Student: What chemical problem does this site on the Lacticaseibacillus HNH endonuclease pose?

Tutor: A binder has to cover aromatic, aliphatic and proline side chains spread over helices and loops, while accommodating the charged groups and exposed backbone among them. The structures here are models, and every effect on binding is an estimate that no experiment has tested.

Student: The target sequence is: MNNRDRNHSFYLSRKWKYKREVIMKRYNYEDQEQRRYGRVVTATMIHHIYPLDTYPMLALESWNLLPLSQASHNRMHDRLSDEIVGPGIYWQQKRKKDFEKFFATKKIIPPTSKI

The starting design, a 63-residue minibinder, is: MNENEVDYTEEDLRVLANAAQYILEHGKAERVRRLAMAFALALLDGDTDEASRLIAELKEIVE

Each mutant is compared with the reference, the best design so far. The first swap is A36Q, in binder helix 2, where alanine just grazes target Pro56. What happens?

Tutor: Binding is predicted to weaken sharply. The mutant has no reliable placement on the target, so contacts cannot tell us why.

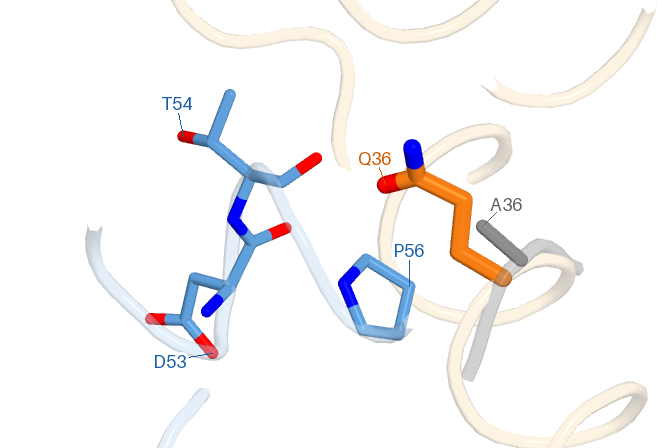
A36Q overlaid on the earlier design's pose near target Asp53, Thr54 and Pro56, with the old side chain gray, the new one orange and target residues blue. Throughout, dashed lines are the polar contacts of just the one model drawn; only those that persist from model to model count as bonds in the text.

Student: And A17L, in helix 1? Ala17 rests against target Phe103 and Pro111.

Tutor: That is predicted to weaken binding. The docking becomes uncertain; perhaps leucine is too bulky for the space between those rings.

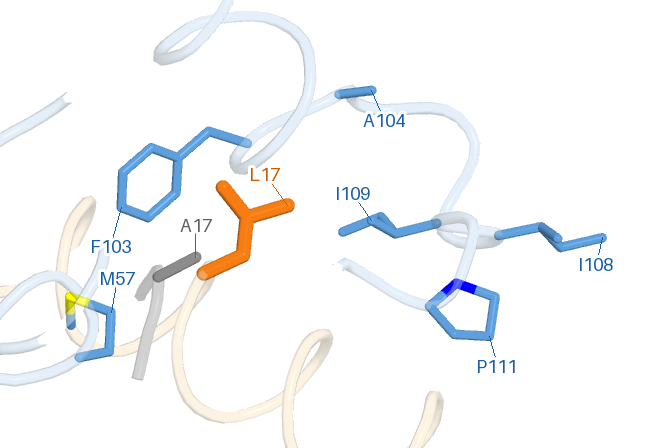
A17L with target Phe103, Pro111 and their neighbors.

Student: Q21R changes a helix 1 glutamine that touches target Thr112 and hydrogen-bonds to its backbone.

Tutor: Here binding is predicted to strengthen, so this becomes the reference. Arg21 hydrogen-bonds to the backbone of target Ile109 and lies against Pro111. Its length probably lets it cover the proline while reaching a backbone carbonyl.

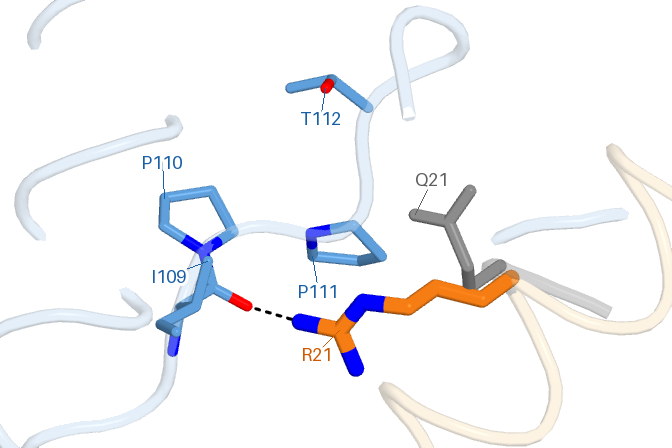
Q21R beside target Ile109 through Thr112.

Student: What about R21H/L41V? Arg21 has those two contacts, and Leu41 in helix 2 meets target Ser9 and Phe10.

Tutor: The pair is predicted to weaken binding greatly. His21 keeps Pro111 but loses the hydrogen bond, and Val41 keeps only Phe10. Shorter reach may hurt at either position, but we cannot divide the blame.

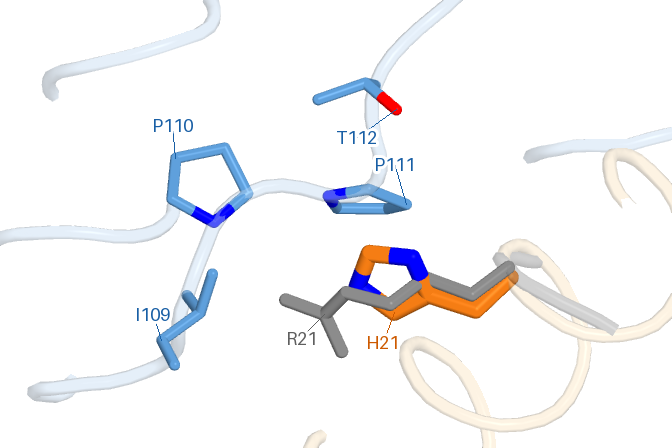
R21H beside target Ile109 through Thr112.

Student: N2S alters a binder loop residue with no lasting target contact.

Tutor: Predicted binding stays about the same. Serine finds no steady partner either, and a new backbone hydrogen bond from binder Asn4 to target Lys15 brings no evident benefit.

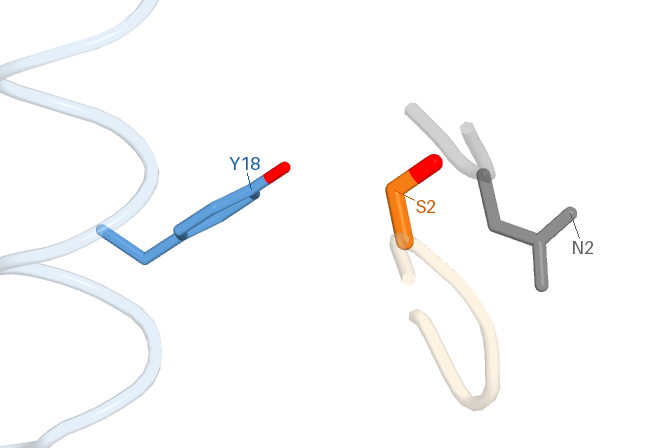
N2S with target Tyr18.

Student: Next is A36Q/A40V, in helix 2. In the reference, Ala36 contacts target Pro56, while Ala40 only brushes it.

Tutor: Together they are predicted to strengthen binding, and both carry forward. Gln36 and Val40 each sit against Pro56, and valine's extra methyl groups may cover the ring better. A36Q fared badly alone, but that was before Q21R, and neither swap is isolated on this background.

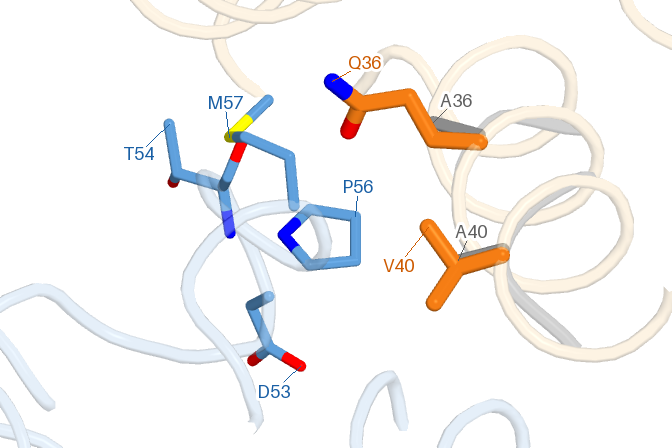
A36Q/A40V around target Thr54, Pro56 and Met57.

Student: How does L44M fare? Leu44, further along helix 2, touches target Lys15 and Leu60.

Tutor: It is predicted to strengthen binding and joins the reference. Met44 keeps both partners and adds target Phe10, plausibly because a flexible, unbranched chain can reach all three.

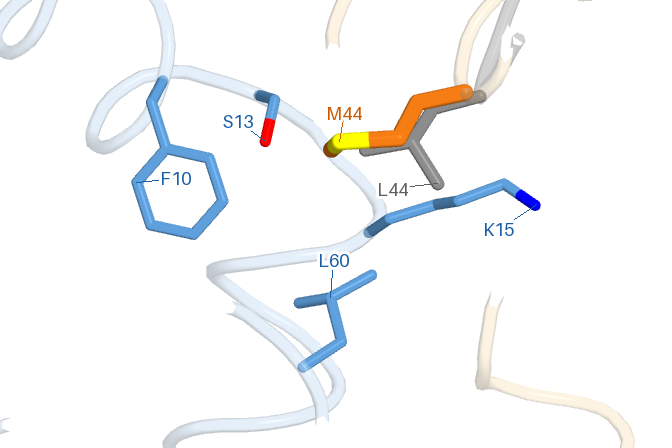
L44M among target Phe10, Ser13, Lys15 and Leu60.

Student: E5Q neutralizes a binder loop glutamate that sits near a like charge, target Glu61.

Tutor: The prediction is essentially unchanged. Gln5 only skims Glu61, so any repulsion there seems to cost little.

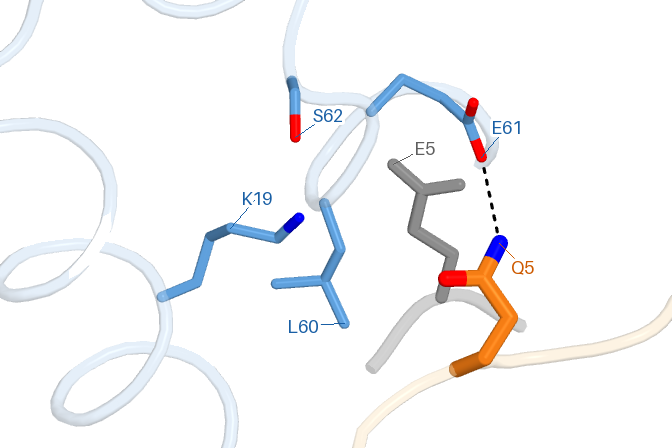
E5Q near target Leu60, Glu61 and Ser62.

Student: What of L13F? Leu13 in helix 1 nestles among target Met57, Phe102, Phe103, Lys106 and Ile108.

Tutor: A large weakening of binding is predicted. Phe13 keeps those neighbors, but binder Asp7 loses its salt bridge to target Lys106, binder Glu10 loses contact with that lysine, and binder Tyr8 leaves target Phe102. The larger ring probably pushes the surrounding contacts apart.

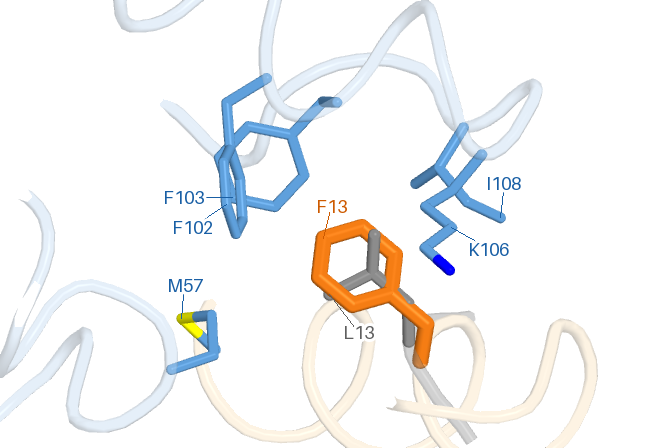
L13F among target Met57, Phe102, Phe103, Lys106 and Ile108.

Student: Then Y8M/R21N. Tyr8, in the binder's opening loop, touches target Met57 and Phe102 and makes a backbone hydrogen bond to Lys106. Arg21 engages target Ile109 and Pro111.

Tutor: This mutant is predicted to weaken binding severely, and it has no trustworthy bound arrangement. Losing the aromatic ring, the arginine's reach, or both could be responsible.

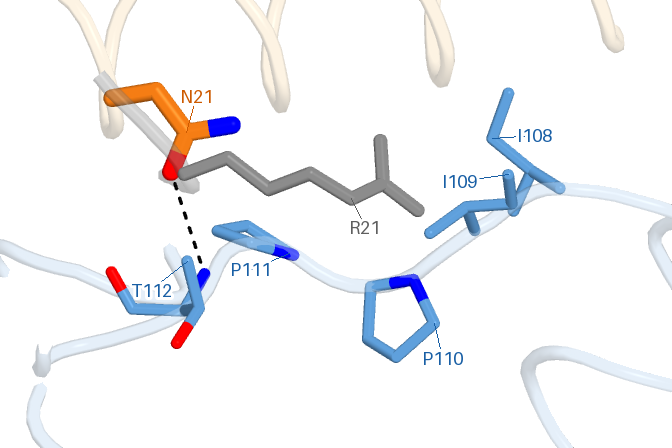
R21N beside target Ile108 through Thr112.

Student: R33Q replaces a helix 2 arginine that hydrogen-bonds to the backbone of target Asp53.

Tutor: Binding is predicted to hold steady. Gln33 preserves that bond and also touches target Arg6, suggesting that the positive charge is dispensable.

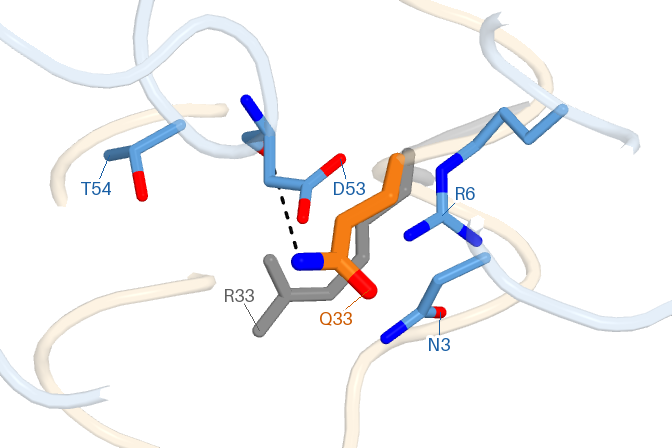
R33Q with target Arg6, Asp53 and Thr54.

Student: And Q36G? In the reference, Gln36 lies against target Pro56 and hydrogen-bonds to the backbone of Thr54.

Tutor: Little changes in predicted binding, so the reference keeps Gln36. Glycine gives up the hydrogen bond and hardly reaches Pro56. That hints that Val40 supplies most of the double swap's benefit.

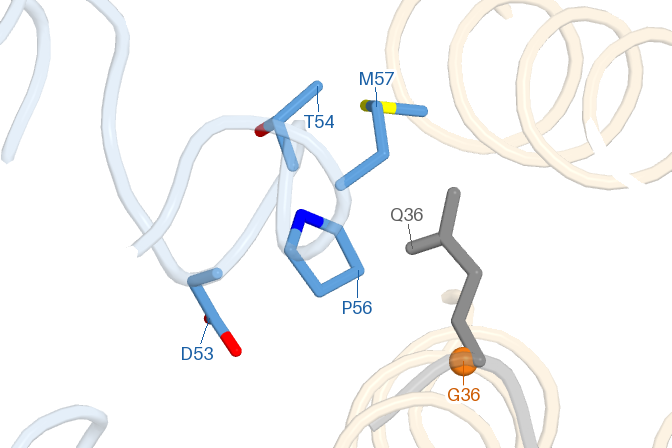
Q36G near target Thr54, Pro56 and Met57.

Student: A20G removes a methyl group in helix 1 that touches target Tyr55 and Pro111.

Tutor: That is predicted to weaken binding considerably. Gly20 leaves Tyr55 and only grazes Thr54 and Pro111, while binder Asp7 and Tyr8 lose their bonds to target Lys106. The methyl may help seat the helix, and glycine also tends to destabilize helices.

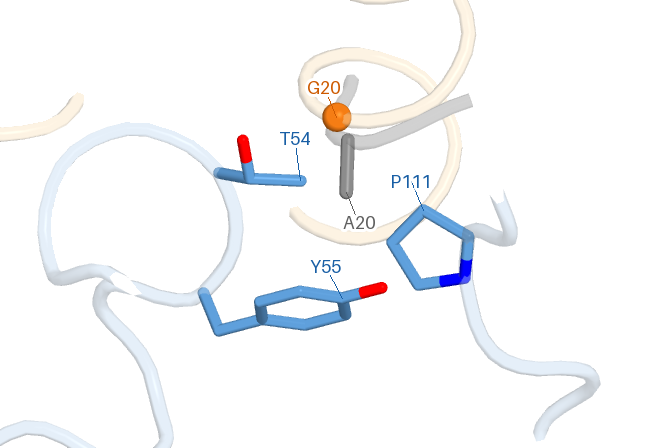
A20G with target Thr54, Tyr55 and Pro111.

Student: What about A20Q, at that same spot against target Tyr55 and Pro111?

Tutor: Again, binding is predicted to weaken greatly. Gln20 trades Tyr55 for Thr54, and binder Ile23, Leu24 and Gln36 all lose their hold on that threonine. With glycine also faring badly, the space seems sized for alanine.

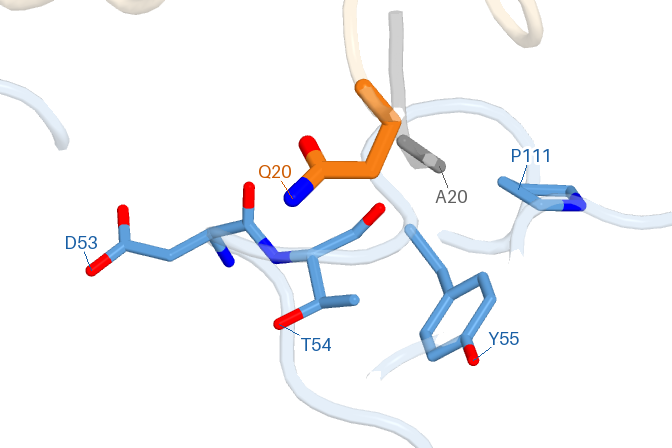
A20Q with target Thr54, Tyr55 and Pro111.

Student: E5R reverses the charge of binder Glu5, next to target Glu61.

Tutor: No real shift in binding is predicted. Arg5 does form a salt bridge with Glu61, but competition from water and loop flexibility may cancel its value.

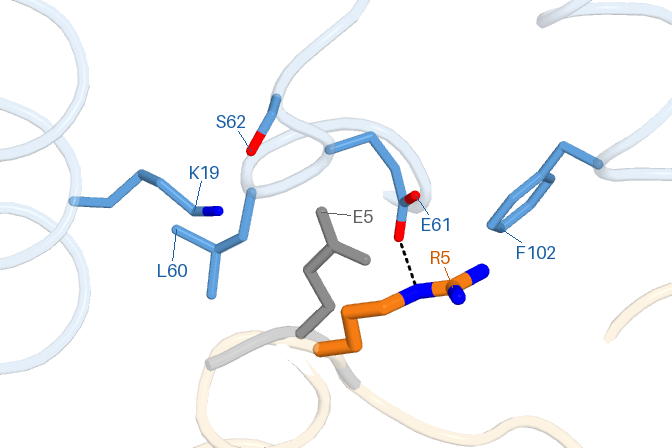
E5R near target Leu60, Glu61 and Ser62.

Student: I23K changes a helix 1 isoleucine that leans on target Thr54.

Tutor: The swap is predicted to weaken binding drastically. No dependable complex emerges, so I can only suggest that a charged chain substitutes poorly for nonpolar contact here.

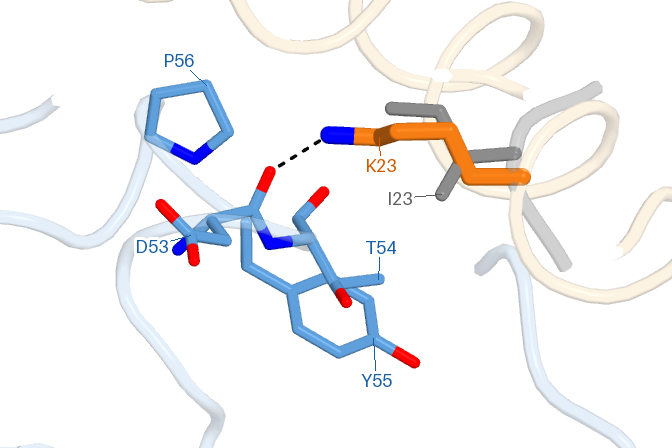
I23K beside target Asp53 through Pro56.

Student: And E5K, at the binder glutamate near target Glu61?

Tutor: Predicted binding is about level with the reference. Lys5 makes no persistent contact. Negative, neutral and positive residues all perform similarly, so this position appears to contribute little.

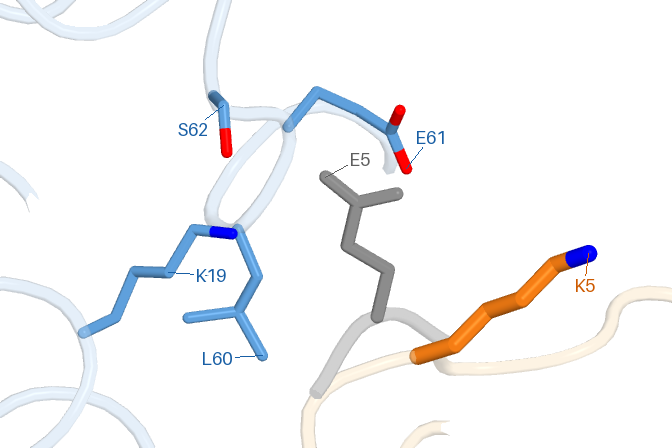
E5K near target Leu60, Glu61 and Ser62.

Student: Which design comes out best overall?

Tutor: The one carrying Q21R/A36Q/A40V/L44M. It is predicted to bind far more strongly than the starting design, with a confidently modeled interface.

Its sequence is: MNENEVDYTEEDLRVLANAARYILEHGKAERVRRLQMAFVLALMDGDTDEASRLIAELKEIVE

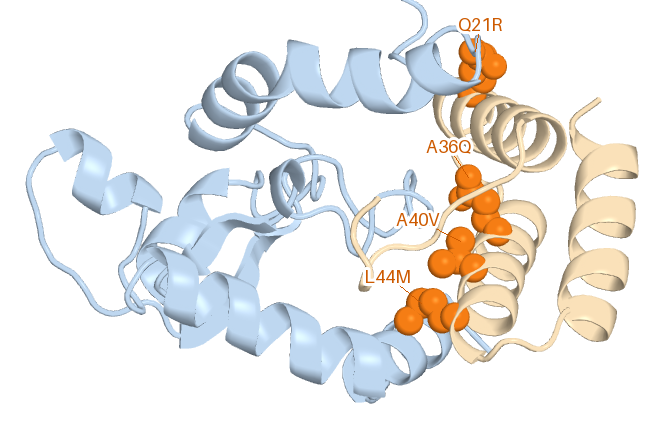
The final complex, with the target pale blue, the binder pale orange and side chains that differ from the start as orange spheres.

Student: So what does this target want from a binder?

Tutor: The predictions favor closely fitted nonpolar side chains on two helices. On binder helix 1, that means leucine at 13 in the hydrophobic cluster around target Phe102 and Phe103, alanine at 17 and 20 by target Pro111, and isoleucine at 23 against target Thr54. Arginine at 21 is favored for reaching the backbone of target Ile109.

On helix 2, they favor valine at 40 over target Pro56, though it is never tried singly, and methionine at 44 spanning target Phe10, Lys15 and Leu60. Binder Tyr8 and Leu41 are sensible to keep, but the evidence comes only from double swaps. Binder positions 2, 5 and 33 tolerate the swaps tried, and 36 accepts glycine with Val40 present.

The predictions argue against extra bulk at 13, 17 or 20, glycine at 20, and lysine at 23. Fit in those places appears to matter more than an added salt bridge from the loop.